Mutating a minibinder against an ABM domain-containing protein

The target is an ABM domain-containing protein from Ilumatobacter.

Target sequence: MTLMLAHEDYVQRGRRNYGQIMLIVAGSIITESGGREPFFNAVQPMVSATREEPGCHEYAFTPDPTDDNRVLLYELWEDQAALDRHFSSAHMADWQEKRKCLAIARASIKKYTISSVADLG

Starting binder, 88 residues: MSRAEELREALRRLQREAREEAEDPEQAERVVRRAEEFIRALDAGELEGVDLDEAIEKALEYGPGEALFKIFMIVLEGRYRLRKARER

All structures and binding effects here are model predictions, not experimental findings.

1. Problem. The parent, meaning the best design so far, is the starting binder. Its loop residue E23 forms a salt bridge with target R85. Its E66, in helix 4, hydrogen-bonds to target Q80, pairs with K111, rests against F87 and lies near the like-charged D84. Does changing E to R at position 23 and E to D at position 66 improve predicted binding? Solution. No, it is a large regression, and the parent stays. The variant cannot be placed reliably on the target. Arginine may repel R85, and the shorter aspartate may fall short of its partners, but the two effects cannot be separated.

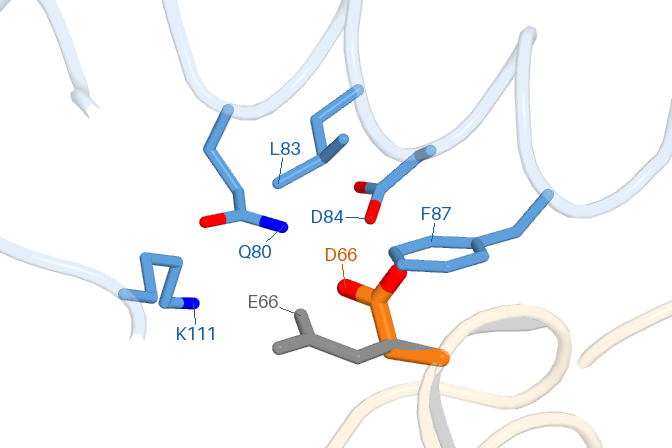
E to D at position 66, overlaid on the parent's pose near target Q80, D84, F87 and K111, with the old side chain gray, the new one orange and target residues blue. Here and below, any dashes link polar atoms that lie close in one sampled model; the text goes by what most predictions agree on, which may be fewer bonds.

2. Problem. Binder L76, in helix 4, lies against target R99 and K100. Is L to N at position 76 expected to keep, gain or lose binding? Solution. It is likely to keep it about the same, and the parent stays. Asparagine only grazes R99, which suggests that the leucine's hydrophobic contact contributes little.

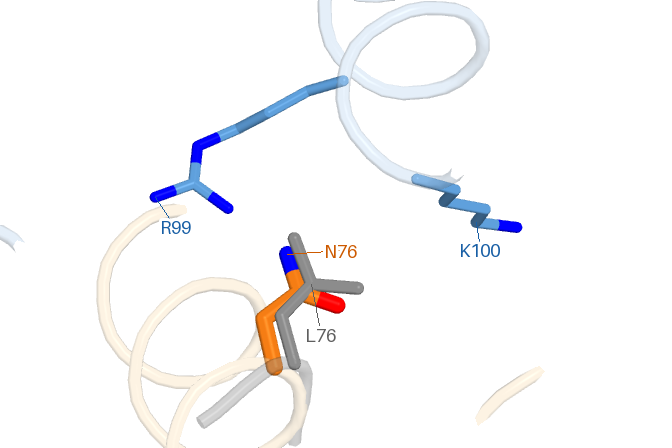
L to N at position 76, beside target R99 and K100.

3. Problem. Binder F69, in helix 4, sits against target F87 and M92. Should we worry that F to Y at position 69 might wreck binding? Solution. No, it is predicted to enhance it, and this variant becomes the parent. Tyrosine touches the same residues, so the contacts do not explain the gain. Its hydroxyl may suit a partly exposed site while the ring preserves the hydrophobic fit.

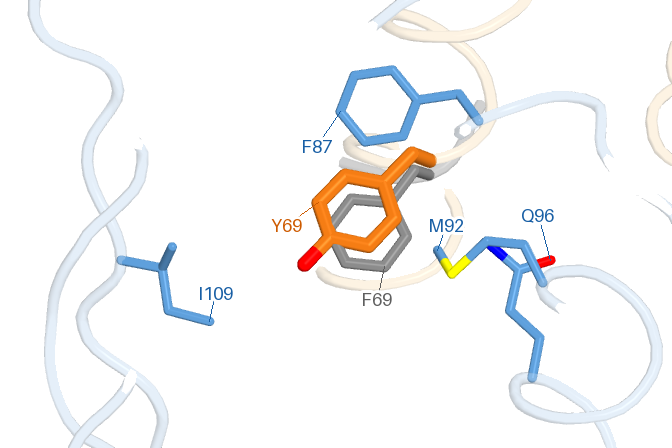
F to Y at position 69, among target F87, M92, Q96 and I109.

4. Problem. Binder F72, in helix 4, rests on target Q96 and K100. Does F to L at position 72 represent an improvement in predicted binding? Solution. No, it is a large regression, and the parent is kept. No dependable bound arrangement emerges. A flat ring probably covers the long carbon stems of these target side chains in a way that the smaller, branched leucine cannot.

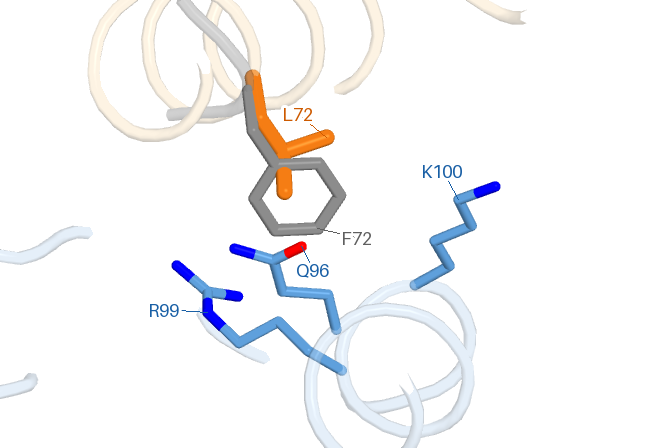
L in place of F at position 72, overlaid on the parent's pose near target Q96, R99 and K100.

5. Problem. Binder Y80, in helix 4, hydrogen-bonds to target E32 and touches A105. Is Y to I at position 80 expected to keep, gain or lose binding? Solution. It is likely to lose a great deal, so the parent stands. Isoleucine merely brushes target I104. It has neither the hydroxyl to bond with E32 nor the ring's reach, and both losses probably matter.

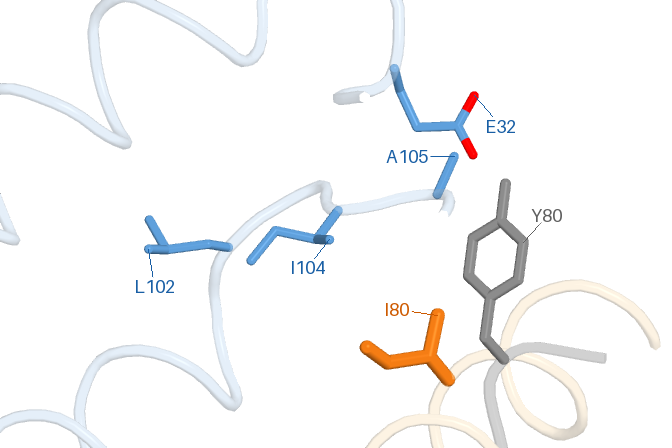
Y to I at position 80, near target E32, I104 and A105.

6. Problem. Binder R30, in helix 2, hydrogen-bonds to the backbone of target S88 and lies along S89 and A90. Is there reason to fear R to M at position 30? Solution. Yes, binding is predicted to worsen, and the mutation is dropped. Methionine retains only the A90 contact, and binder R34 loses its salt bridge to target E97. A long side chain seems insufficient without a hydrogen-bond donor at its tip.

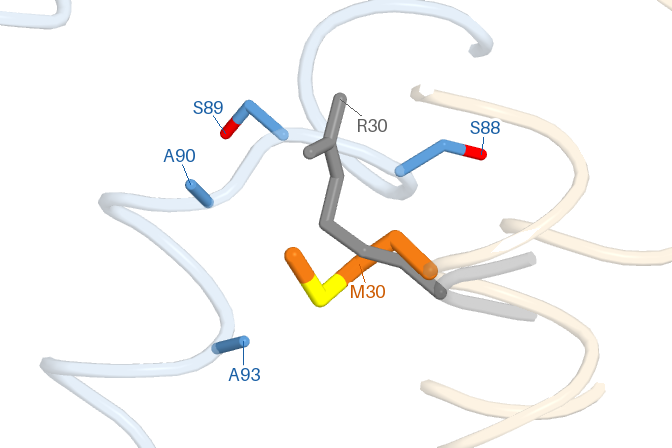
R to M at position 30, beside target S88, S89, A90 and A93.

7. Problem. Binder L76 still lies against target R99 and K100. Does L to E at position 76 improve predicted binding? Solution. Yes, it is an improvement, and the variant is the new parent. Glutamate touches both residues only lightly and forms no salt bridge. Since neutral asparagine made little difference, the gain may come from longer-range attraction between the new negative charge and this positive patch.

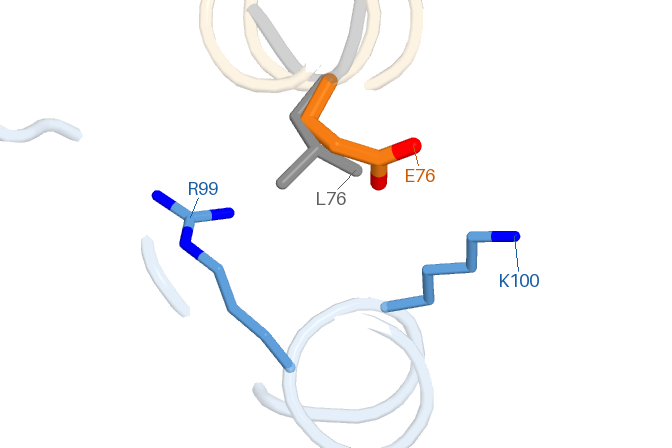
L to E at position 76, beside target R99 and K100.

8. Problem. Binder F38, in helix 2, makes no consistent contact with the target. Should F to Y at position 38 keep, gain or lose binding? Solution. It is likely to keep it, and the parent is unchanged. Tyrosine also stays clear of the target, which fits the neutral result. The salt bridge from binder R34 to target E97 disappears at no evident cost.

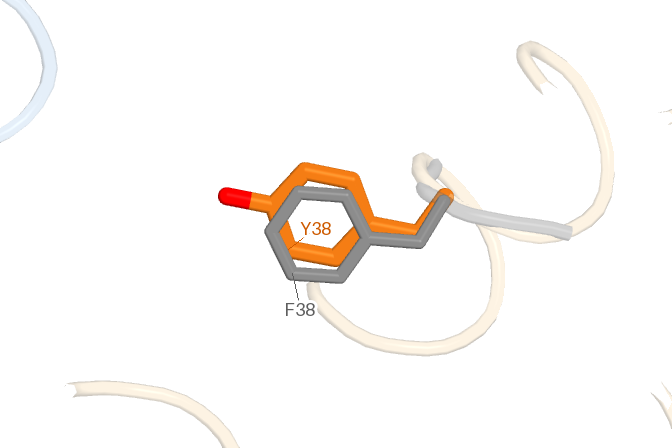
F to Y at position 38, with no target residue close enough to be drawn.

9. Problem. Binder R30 holds the backbone of target S88 and touches S89 and A90. Might R to Y at position 30 wreck binding? Solution. Yes, binding is predicted to worsen sharply, and the parent stays. Like methionine, tyrosine keeps only the A90 contact. Its hydroxyl can donate a hydrogen bond, but the rigid ring probably cannot aim it where the flexible arginine reaches.

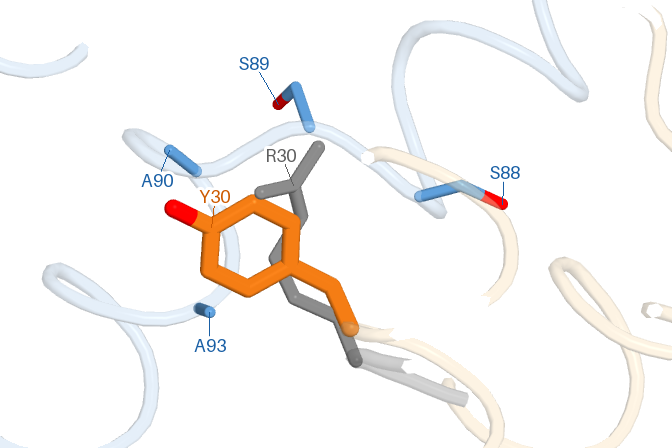
R to Y at position 30, beside target S88, S89, A90 and A93.

10. Problem. In helix 4, binder G65 skims target F87 and S88, while binder E66 bonds to target Q80 and K111, touches F87 and sits near D84. Does G to A at position 65, with E to N at position 66, improve predicted binding? Solution. No, it is a large regression, and the pair is discarded. Both new residues touch F87, but the Q80 hydrogen bond and K111 salt bridge are gone. Losing them is a plausible cause, though this variant cannot separate the two mutations.

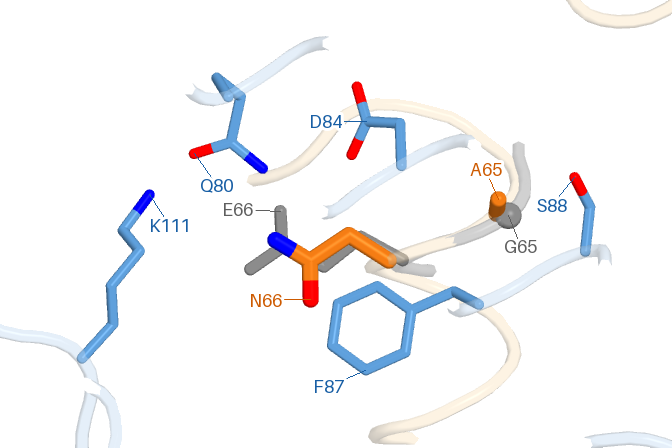
G to A at position 65 and E to N at position 66, near target Q80, D84, F87, S88 and K111.

11. Problem. Binder E37, in helix 2, sits near the like-charged target E97, and binder E76 lightly touches target R99 and K100. Is E to R at position 37, with E to Y at position 76, expected to keep, gain or lose binding? Solution. It is likely to lose heavily, and the parent remains. The model finds no trustworthy placement for this binder. Both mutations remove negative charge near a positive part of the target, which may outweigh any relief near E97, but neither can be singled out.

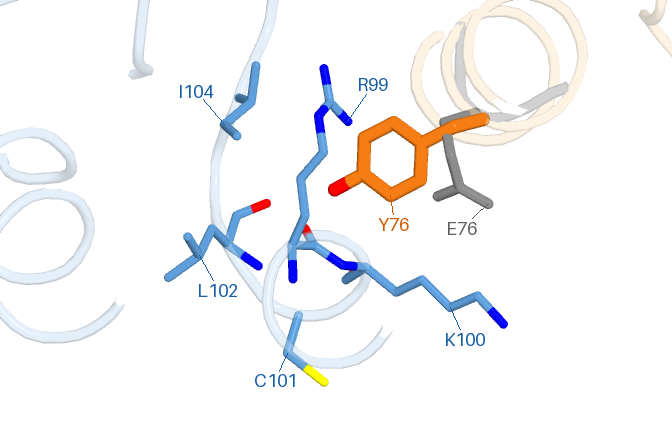
E to Y at position 76, overlaid on the parent's pose near target R99, K100 and I104.

12. Problem. Binder F38 has no lasting target contact, and binder G65 skims target F87 and S88. Should we worry about combining F to Y at position 38 with G to A at position 65? Solution. No, the pair is predicted to enhance binding, and both mutations enter the parent. A65 rests against target D84, while Y38 stays off the target. Binder E37 gains a salt bridge to target K100, and binder Y69 loses touch with target M92. The position 38 mutation was neutral alone, so alanine is the likelier contributor, perhaps by filling a small gap and steadying the helix, although the two may cooperate. This also points toward position 66 as the trouble in variant 10.

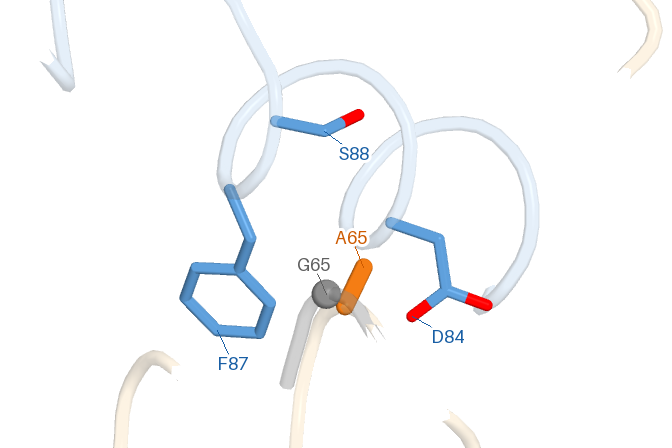
G to A at position 65, beside target D84, F87 and S88.

13. Problem. Binder R30 again bonds to the backbone of target S88 and touches S89 and A90. Does R to E at position 30 improve predicted binding? Solution. No, it is a regression, and the parent is kept. Glutamate touches S88 without bonding to it. Elsewhere, binder Y69 regains target M92, and binder R79 comes near the like-charged target K100. Every replacement tried at position 30 loses the backbone hydrogen bond, making that the likely common cause.

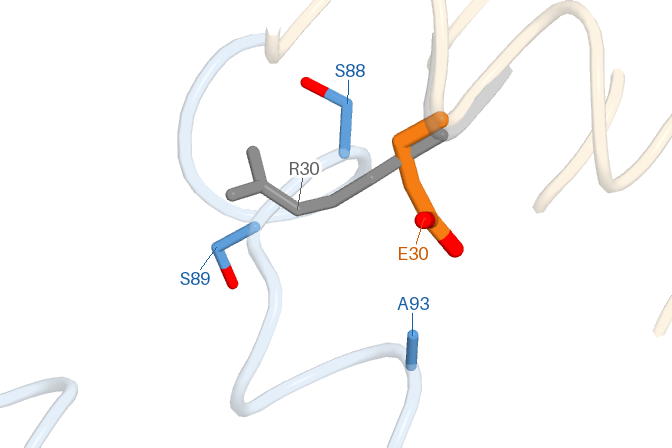
R to E at position 30, with the parent overlaid on the variant's pose near target S88, S89 and A93.

14. Problem. Binder F72 covers target Q96, R99 and K100, while binder Y80 hydrogen-bonds to target E32 and touches I104 and A105. Is F to W at position 72, with Y to I at position 80, expected to keep, gain or lose binding? Solution. It is likely to lose binding, and neither mutation is kept. Tryptophan touches Q96 and R99 but not K100, and isoleucine retains only A105. Binder R34 loses target E97, while binder Q27, Y69 and R83 gain a hydrogen bond to target S88, contact with M92 and a salt bridge to E32, respectively. The isoleucine was very costly in an earlier parent and could account for this loss, so tryptophan's own effect is unresolved.

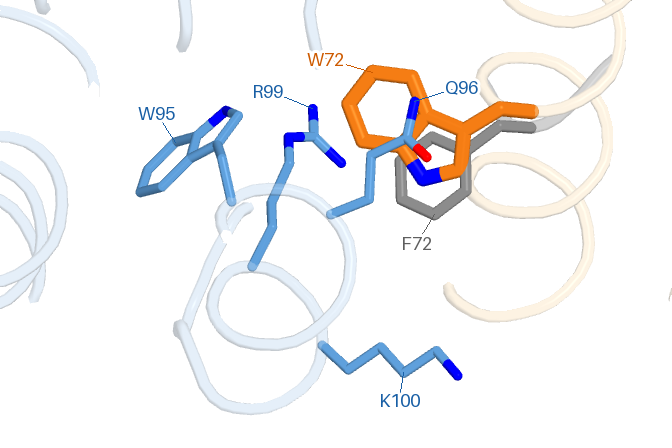
F to W at position 72, among target W95, Q96, R99 and K100.

15. Problem. Binder Y69 rests against target F87. Is Y to V at position 69 cause for concern? Solution. Yes, binding is predicted to worsen, and the parent stays. Valine still touches F87, but it probably offers less surface than a ring, and its branching near the backbone is less suited to a helix.

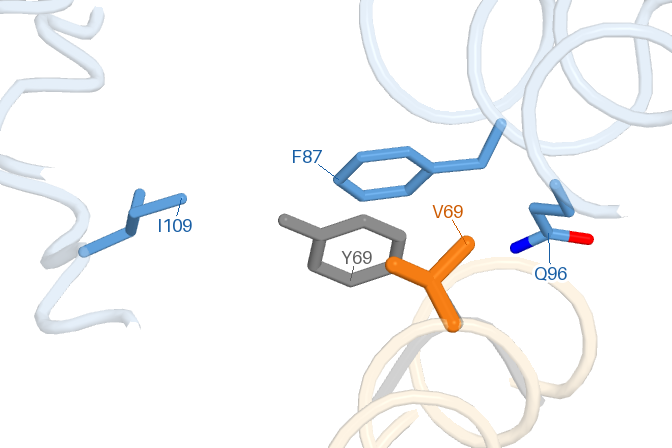
Y to V at position 69, near target F87, Q96 and I109.

16. Problem. Binder Q27, in helix 2, lies against target R85 and S88. Does Q to F at position 27 improve predicted binding? Solution. No, it is a large regression, and the parent stands. Phenylalanine keeps both contacts and adds target D84. However, binder R30 loses target A90, binder R34 loses its salt bridge to target E97, and binder R79 approaches the like-charged target K100. A bulky ring on this polar surface may push helix 2 out of place.

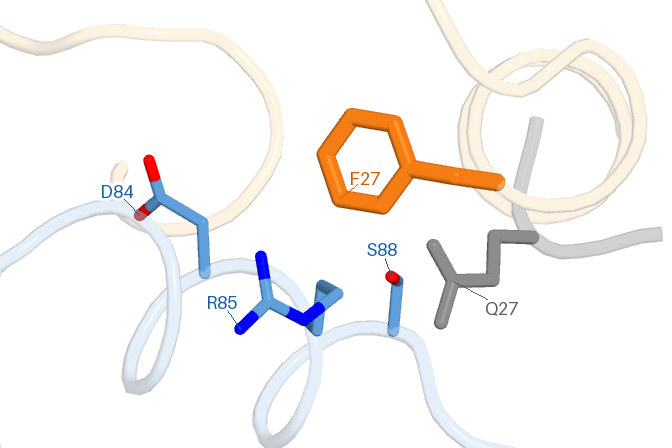
Q to F at position 27, beside target D84, R85 and S88.

The best design is variant 12, which is predicted to bind far better than the start and has a confidently modelled interface. It carries F to Y at position 38, G to A at position 65, F to Y at position 69 and L to E at position 76.

Final binder: MSRAEELREALRRLQREAREEAEDPEQAERVVRRAEEYIRALDAGELEGVDLDEAIEKALEYGPAEALYKIFMIVEEGRYRLRKARER

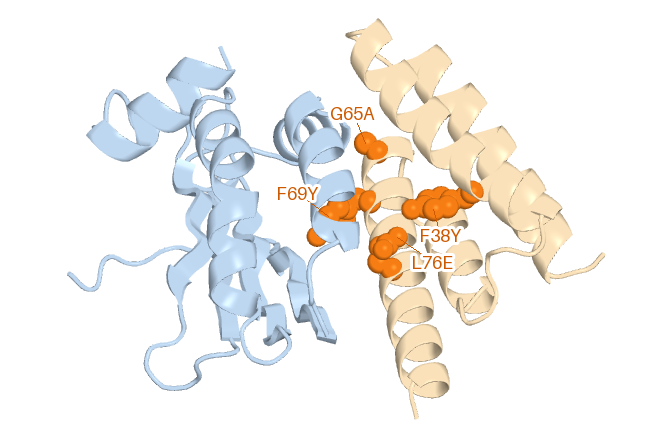
The final complex, with the target pale blue, the binder pale orange and the side chains that differ from the start as orange spheres.

The predictions favor a binder whose helices 2 and 4 combine aromatic contacts with well-aimed polar groups. Helix 4 does best with tyrosine at position 69 against target F87, phenylalanine at 72 across target Q96, R99 and K100, and tyrosine at 80 bonding to target E32. Alanine appears to suit position 65, and glutamate suits 76, facing the target's positive patch. Glutamate at 66, reaching target Q80 and K111, also looks worth keeping, though it was never changed alone.

On helix 2, the predictions favor arginine at position 30 for the backbone of target S88, and glutamine over phenylalanine at 27. Position 38 accepts either ring tried. Binder R34, M73 and K84 also meet the target, but their importance is untested. The predictions argue against smaller aliphatic replacements for the rings at 69, 72 and 80, against giving up the hydrogen bond from position 30, and against hydrophobic bulk beside target D84, R85 and S88.